Designing a minibinder for a PaaI family thioesterase

The target is a PaaI family thioesterase from Methanomicrobiales.

Target sequence: MTSYLDRLRAEGEGANPFFAMTGTKVVRMDGGVGELSVEVGSGFCNGEGWVQGGLYAALADEAIVLAIYQTLGEDETIATITESTSFLRGVNAGSLRAVGRVVKRGRRVIFGEGQVFDGDGKLCTITTASYAVSTR

Starting binder sequence: MNDLKLEYEVEEKDGETTYTFIFTFINEDGNKVRLEEPLLLKDDDDDPLTEEDIDDFLEGVAHVLKRFGFSDEEELKRILEEVREVLEKELN

Predicted structure:
């Protein structure tokens, strides 16, 4: 069975349709860290010209998942239970970088945290999330 | 400073019990925050809830509460003990 990380290594971003659709690039998926980058323009913006808030949460979730998969056994899967996001700074365009890590890898529940930064390295959002662990 | 509120809901279905812990507080910026943290348990005797499972869950909950602006360490400790007391019913 080929893991999600193995598919990303072999196939690149095409292994994740969300990455392919948005132009998201994997910057790092080792050392307990998941890191993504994406260039955003008007197509990602809400009606007021700011990057849509859901994008930050989606990037953070994907970055956390890259970190989680580094800790999963071959027969384990996860499902998102809850995510909470603090929106601290918005952008209209430019680079976004999402960094995810595992906060606590419990047997039943994994807690993760993701942060999204703008092109100047300023923090845009903090996301915490929990994931149920299942076998298979 | 005594505005952290804990509620919880329990659902038992198809051999599984789900606890959903609900935390409500006012953060340091004066904003009301509501956070939910579910824990799913199987009622199967082959994989009972352990003390370590509870410890792990509480550690994650503590992190979330702090990241969303809860800073009173004594109140945090008290609330986490309340969560533990609820879950300890499941140890036996």
């Amino acid at each position: 069975m080929t893991s999600y990380l193995d598919r990303l290594r072999a196939e690149g971003e095409g292994a994740n349709p969300f990455f392919a659709m948005t132009g998201t690039k994997v910057v790092r998926m080792d050392g307990g860290v998941g890191e993504l980058s994406v260039e955003v323009g008007s197509g990602f913006c809400n009606g007021e010209g700011w990057v849509q808030g859901g994008l930050y949460a989606a990037l953070a979730d994907e970055a956390i998942v890259l970190a989680i998969y580094q800790t999963l056994g071959e027969d384990e899967t996860i499902a998102t239970i809850t995510e909470s996001t603090s929106f601290l700074r918005g952008v209209n365009a430019g680079s976004l970088r999402a960094v995810g890590r595992v906060v606590k890898r419990g047997r039943r529940v994994i807690f993760g945290e993701g942060q999204v930064f703008d092109g100047d390295g300023k923090l845009c959002t903090i996301t915490t999330a929990s994931y149920a662990v299942s076998t298979r | 400073m005594n505005d952290l509120k804990l509620e919880y809901e329990v659902e038992e279905k198809d051999g599984e019990t789900t606890y959903t812990f609900i935390f409500t507080f006012i953060n340091e910026d004066g904003n009301k925050v509501r956070l939910e943290e579910p824990l799913l348990l199987k009622d199967d005797d082959d994989d009972p809830l352990t003390e370590e499972d509870i410890d792990d869950f509480l550690e994650g909950v503590a992190h979330v509460l702090k990241r969303f602006g809860f800073s009173d360490e004594e109140e945090l400790k008290r609330i986490l003990e309340e969560v533990r007391e609820v879950l300890e019913k499941e140890l036996n």

All structures, and all verdicts on whether a mutation strengthens, weakens or preserves binding, are computed rather than measured.

1. Q: Binder F68, in helix 1, rests against target S84, T85 and T128. Tell me if F68→H compromises predicted binding. A: It doesn't; it strengthens it, and this candidate becomes the template for further mutations. Histidine keeps those contacts and hydrogen-bonds to target S86, T128 and the S84 backbone. A polar ring probably suits this hydroxyl-rich patch.

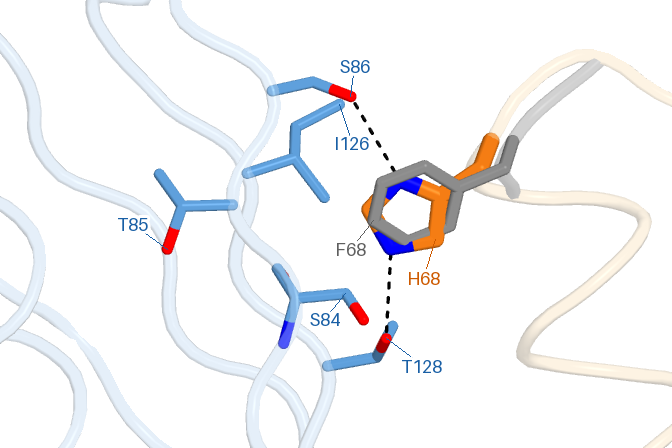
F68→H is shown with the old side chain gray, the new one orange, and target S84, T85, S86, I126 and T128 blue. The close-ups each come from a single predicted structure, whose polar contacts are dashed; the text follows the consensus of the predictions, so the two can differ.

2. Q: Binder L40, in strand 3, grazes target I81 and R108. True or false: L40→P would favor binding. A: False; predicted binding is about the same, and the template stays. Proline settles against target I81, apparently to little benefit alone.

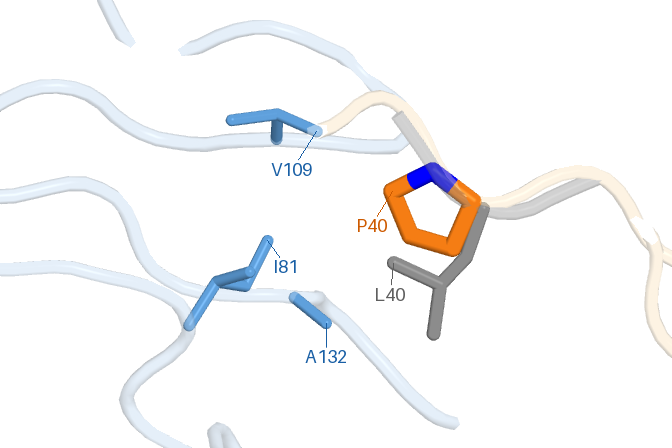
L40→P is shown beside target I81, V109 and A132.

3. Q: In binder strand 3, P38 contacts target I81 and T82, L40 grazes I81 and R108, and L41 meets R108; binder loop residue D46 has no lasting contact. What happens to affinity with P38→A, L40→P, L41→F and D46→G? A: Predicted affinity rises, and this becomes the template. A38 only skims the target, P40 meets I81, F41 lies against R108, and G46 stays free. Binder E37 gains hydrogen bonds to target T82 and S130 and contact with F111. The strand may sit better, but no single mutation can be credited.

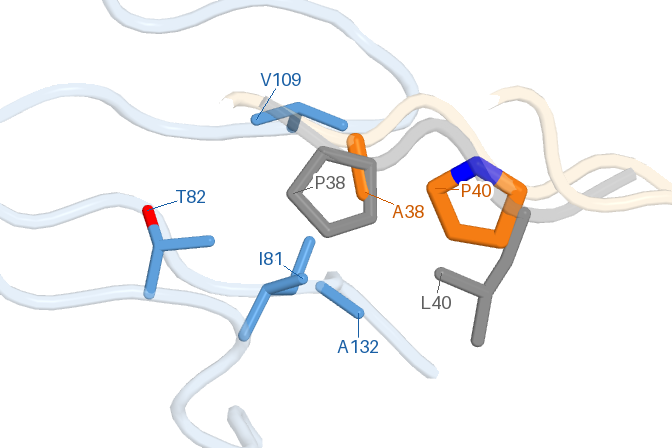
L40→P and P38→A appear with target I81, T82, V109 and A132.

4. Q: Binder K77, in helix 2, makes no lasting target contact. How does K77→E compare with the template in affinity? A: The predictions match closely, and the mutation is not kept. Glutamate also finds no partner, which likely explains why reversing the charge matters little.

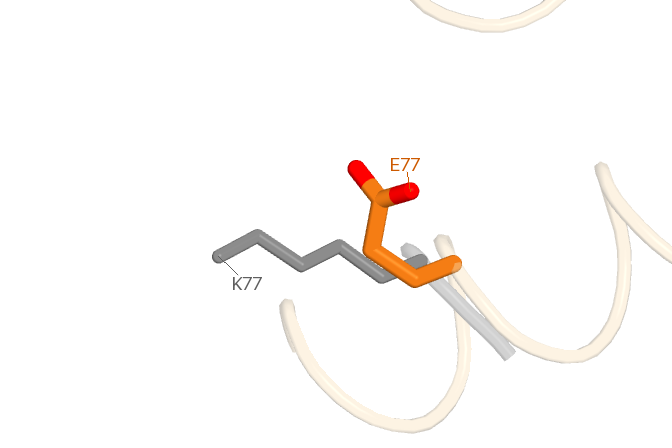
K77→E is shown with no target residue close enough to draw.

5. Q: Binder loop residue K42 brushes target R108. Tell me if K42→I compromises binding. A: No, predicted binding is intact, and the template is unchanged. Isoleucine touches R108 just as lightly, suggesting a peripheral position.

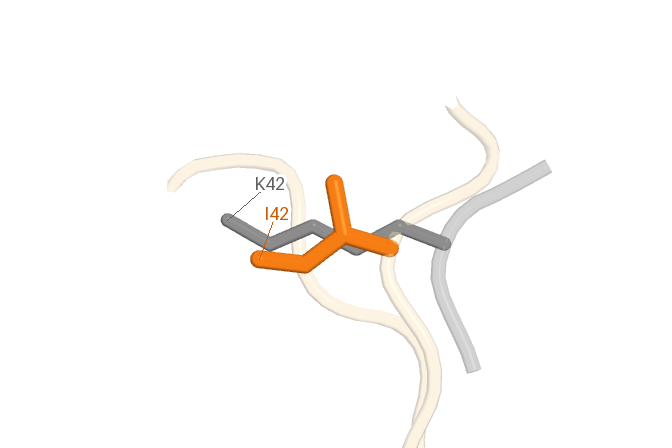
K42→I appears without target residues, as none is near enough.

6. Q: Binder P40 contacts target I81, and binder H68 hydrogen-bonds to the serine and threonine patch. In helix 1, D56 and E59 form salt bridges with target K104. True or false: P40→F, D56→Q, E59→F and H68→F together would favor binding. A: False; predicted binding is far weaker, so the template stays. F40 still meets I81 and Q56 bonds to the target R107 backbone, but the K104 salt bridges and histidine's hydrogen bonds vanish. These combined polar losses may be responsible.

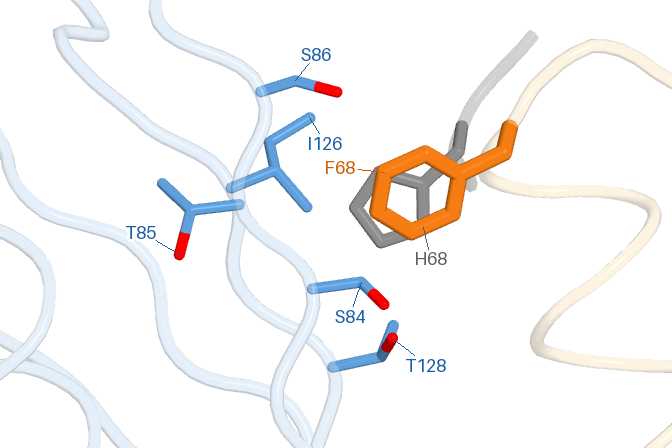
H68→F is shown against target S84, T85, S86, I126 and T128.

7. Q: Binder E37 bonds to target T82 and S130, binder F41 and L49 contact target R108, and binder R67, in helix 1, pairs with target E113. What happens to affinity with E37→Q, F41→M, L49→P and R67→Q? A: Predicted affinity falls sharply, and the candidate is dropped. P49 still meets R108, but Q37 hardly reaches its partners, M41 disengages, and Q67 trades a salt bridge for a hydrogen bond. Binder D47 also loses its salt bridges to target R107 and R108. New contacts from binder D43 and D44 apparently cannot compensate.

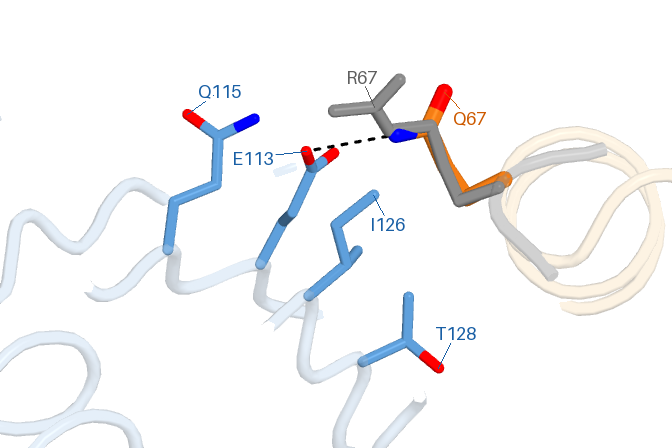
R67→Q appears with target E113, Q115, I126 and T128.

8. Q: Binder E36 grazes target T82, and binder A38 grazes I81 and V109. Binder loop residue D47 pairs with target R107 and R108, while H63, in helix 1, bonds to target E113. How does a candidate with E36→W, A38→I, D47→E and H63→R compare with the template? A: It falls far short in predicted affinity and is dropped. W36 remains marginal and I38 meets target I81 and T82, but E47 lacks the salt bridges and R63 the E113 bond. Binder E37 also loses its contacts, perhaps because bulkier neighbors displace it.

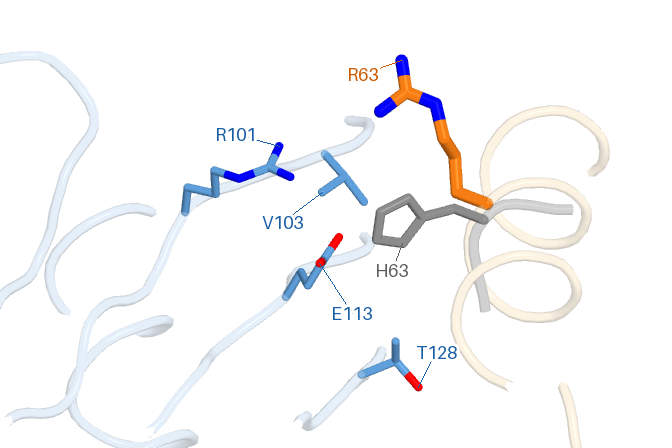
H63→R is shown near target R101, V103, E113 and T128.

9. Q: Binder E59 forms a salt bridge with target K104. Tell me if E59→L compromises binding. A: No, modelled binding is preserved, and the template stays. Leucine still lies along K104, and the charge pair seems dispensable, perhaps because binder D56 also supplies one.

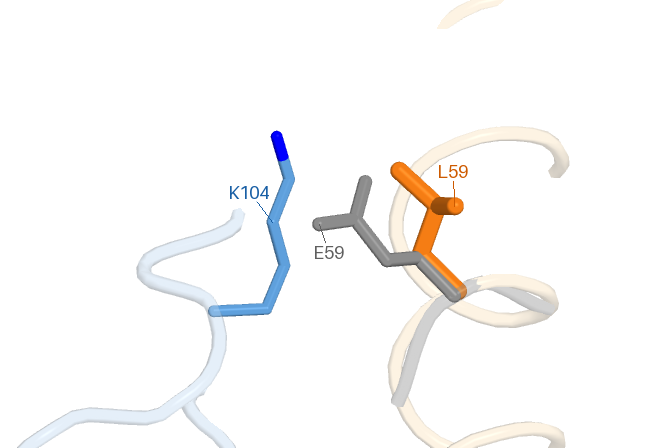
E59→L appears beside target K104.

10. Q: In binder helix 1, H63 and R67 bond to target E113, V64 contacts target F111 and T128, and H68 bonds to the hydroxyl patch. True or false: H63→F, V64→A, R67→V and H68→F together would favor binding. A: False; they are predicted to disfavor it and are not kept. The new side chains all touch target T128, but the polar bonds disappear, A64 misses F111, and binder E37 loses its bond to target S130. Nonpolar contact seems an inadequate substitute across this patch.

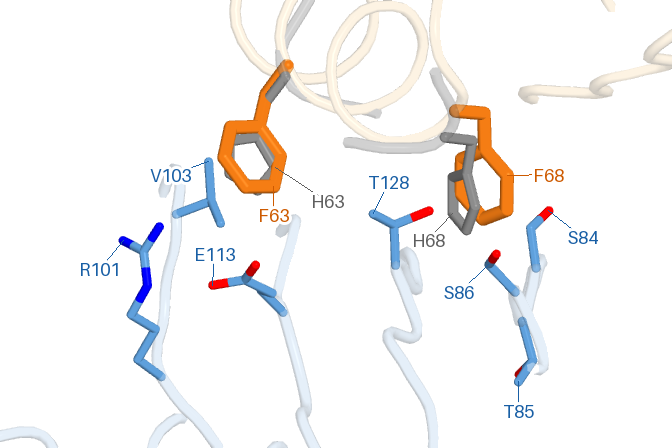
H68→F and H63→F are shown with target S84, T85, S86, R101, V103, E113 and T128.

11. Q: Binder H63 touches target V103 and hydrogen-bonds to E113. What happens to affinity with H63→F alone? A: Predicted affinity holds steady, and the template stays. Phenylalanine contacts target V103, E113 and T128, while binder H68 loses its bond to the target S84 backbone. Broader contact may offset the lost bonds, which suggests the previous decline involves the other mutations.

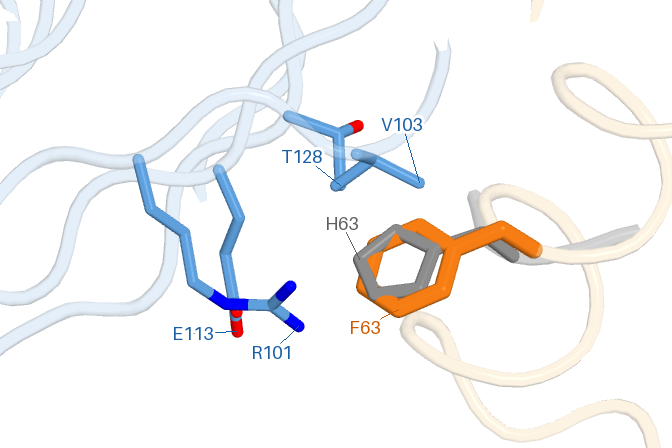
H63→F appears with target R101, V103, E113 and T128.

12. Q: Binder D53, in helix 1, pairs with target R107 and R108, and binder R67 with target E113; binder E37 and H68 bond to target serines and threonines. How does a candidate with E37→L, D53→W, R67→F and H68→S compare with the template? A: Its predicted binding is far poorer, and it is dropped. No reliable bound arrangement emerges, so its contacts are unknown. Removing so many polar partners is a plausible cause.

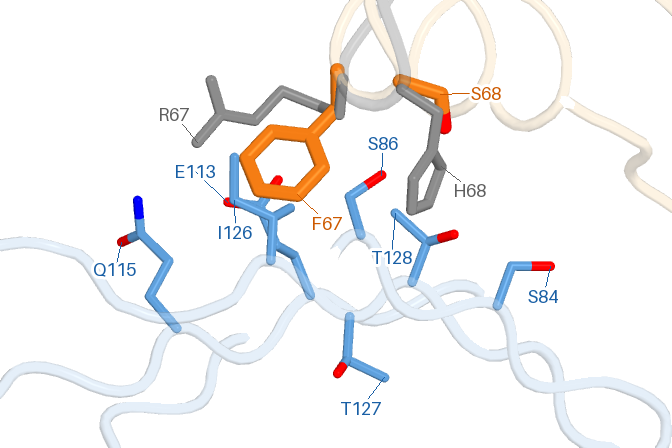
R67→F and H68→S are laid onto the earlier design's pose, near target S84, S86, E113, I126 and T128.

13. Q: Binder F41 lies against target R108. Tell me if F41→Q compromises binding. A: Yes, predicted binding weakens, so F41 stays. Q41 makes a backbone hydrogen bond with R108, but binder D47 loses its salt bridges to target R107 and R108. The ring may help hold this region in position for charge pairing.

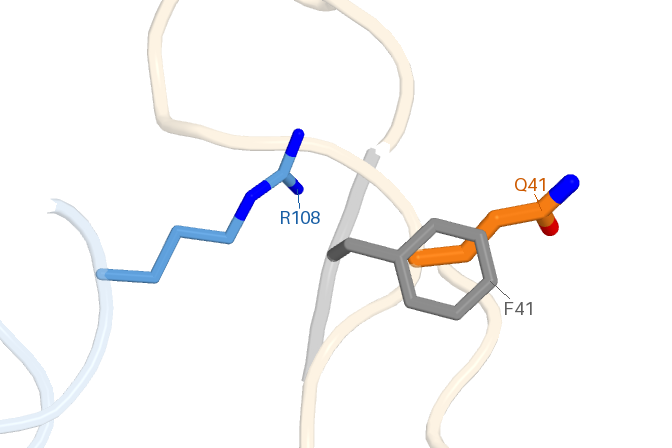
F41→Q is shown beside target R108.

14. Q: Binder D56 touches target G106 and forms a salt bridge with K104. True or false: D56→L would favor binding. A: False; computed binding is essentially unaffected, and the template stays. Leucine lies across target K104, R105 and G106, possibly making up for the lost charge pair.

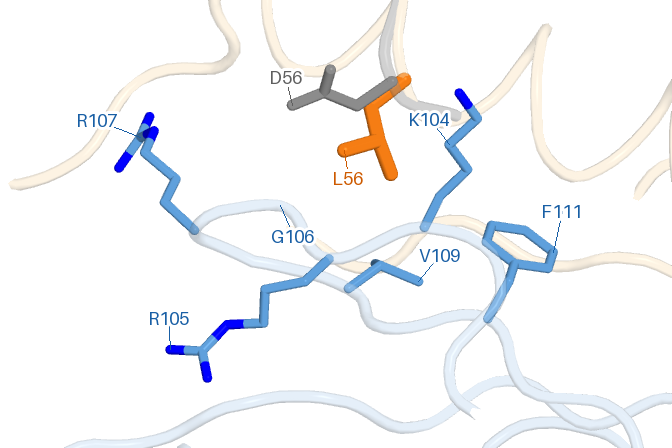
D56→L appears with target K104, R105, G106, R107, V109 and F111.

15. Q: Binder L35, in strand 3, brushes target S84. Binder D47 pairs with target R107 and R108, binder D56 with K104, and binder V64 meets F111 and T128. What happens to affinity with L35→I, D47→H, D56→W and V64→T? A: Predicted affinity drops steeply, and none is kept. I35 stays marginal and W56 covers target K104 through G106, but the salt bridges from positions 47 and 56 vanish, T64 misses F111, and binder E59 no longer rests against K104. Since leucine is tolerated at 56, that charge loss alone is an unlikely explanation.

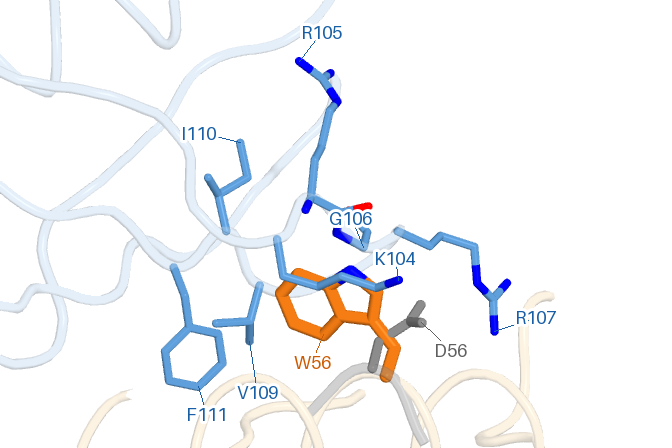
D56→W is shown near target K104, R105, G106, R107 and F111.

16. Q: Binder F41 contacts target R108. How does F41→D compare with the template in affinity? A: It is predicted to fall short and is dropped. Despite its opposite charge, aspartate scarcely reaches R108. Binder D47 loses its salt bridges and P40 leaves target I81, although binder K42 and D44 gain contacts. As with glutamine, losing a large nonpolar side chain may unsettle the neighboring loop.

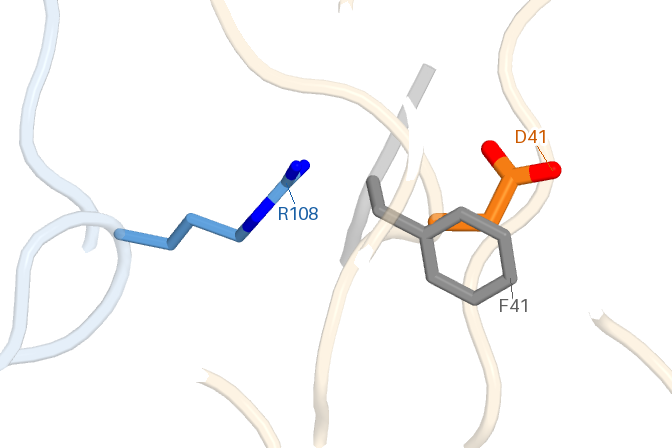
F41→D appears beside target R108.

17. Q: Binder H68 hydrogen-bonds to target S84, S86 and T128. Tell me if H68→L compromises binding. A: Yes, predicted binding is severely compromised, so H68 stays. Leucine only skims S84, and binder P40 leaves target I81, while binder V61 gains contact with target F111. Leucine probably lacks both the shape and the polarity this patch favors.

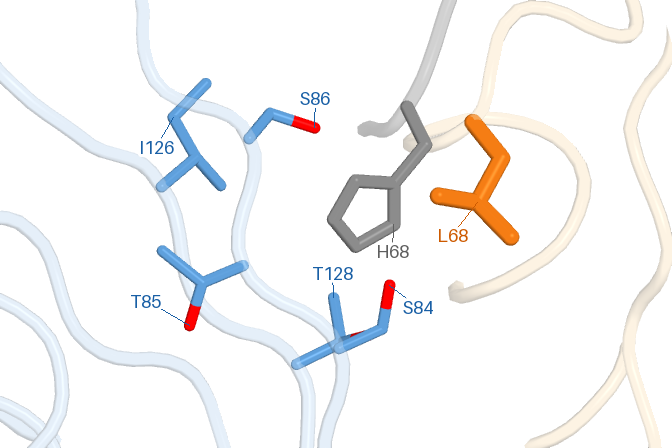
H68→L is shown with target S84, T85, S86, I126 and T128.

18. Q: Binder K42 lightly touches target R108. True or false: K42→N would favor binding. A: False; predicted binding is about the same, and the template stays. Asparagine, like isoleucine, only grazes R108, so this side chain seems to contribute little.

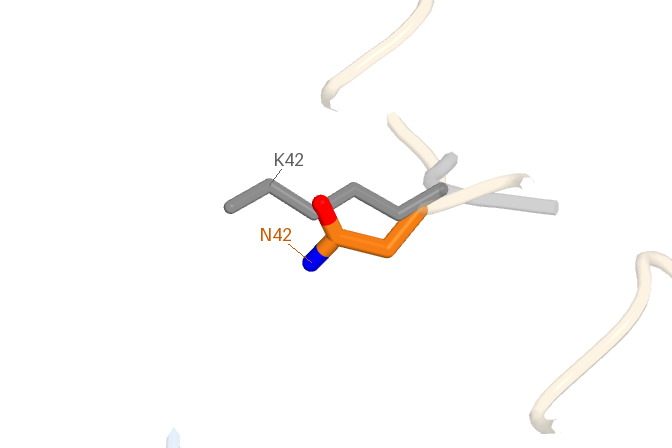
K42→N is shown with no target residue within drawing range.

The best design overall is candidate 3, which carries P38→A, L40→P, L41→F, D46→G and F68→H and is predicted to bind far better than the starting binder.

Final binder sequence: MNDLKLEYEVEEKDGETTYTFIFTFINEDGNKVRLEEALPFKDDDGDPLTEEDIDDFLEGVAHVLKRHGFSDEEELKRILEEVREVLEKELN

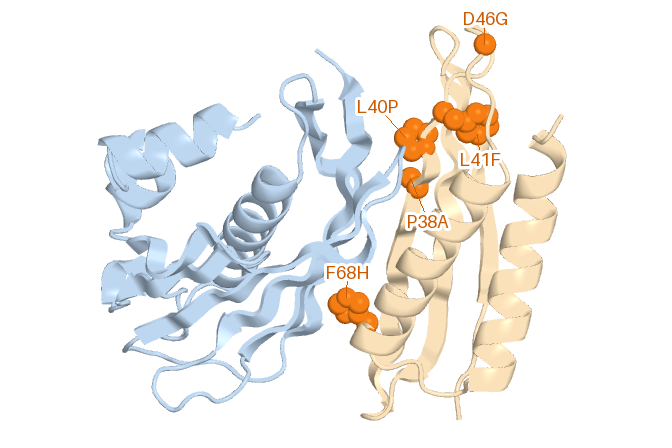
The whole final complex shows the target in pale blue and the binder in pale orange, with side chains that differ from the start as orange spheres.

The predictions favor a binder that offers hydrogen bonds to the target's exposed serines and threonines. The clearest case is histidine at binder position 68, facing target S84, S86 and T128, where it beats phenylalanine and far surpasses leucine. They also favor phenylalanine over glutamine or aspartate at binder position 41, against target R108.

Other features of the favored interface are changed only in groups, so their individual worth is less certain. Binder D47 and D53 supply acidic partners for target R107 and R108, binder E37 bonds to target T82 and S130, and binder R67 offers a positive charge to target E113. Binder V64 gives target F111 a nonpolar neighbor, as does the untested binder F57.

Predicted binding tolerates, one at a time, leucine at binder position 56 or 59, phenylalanine at 63, and the mutations tried at 42 and 77. The predictions argue against a nonpolar side chain at 68, a smaller polar one at 41, and removing several salt bridges or hydrogen bonds at once.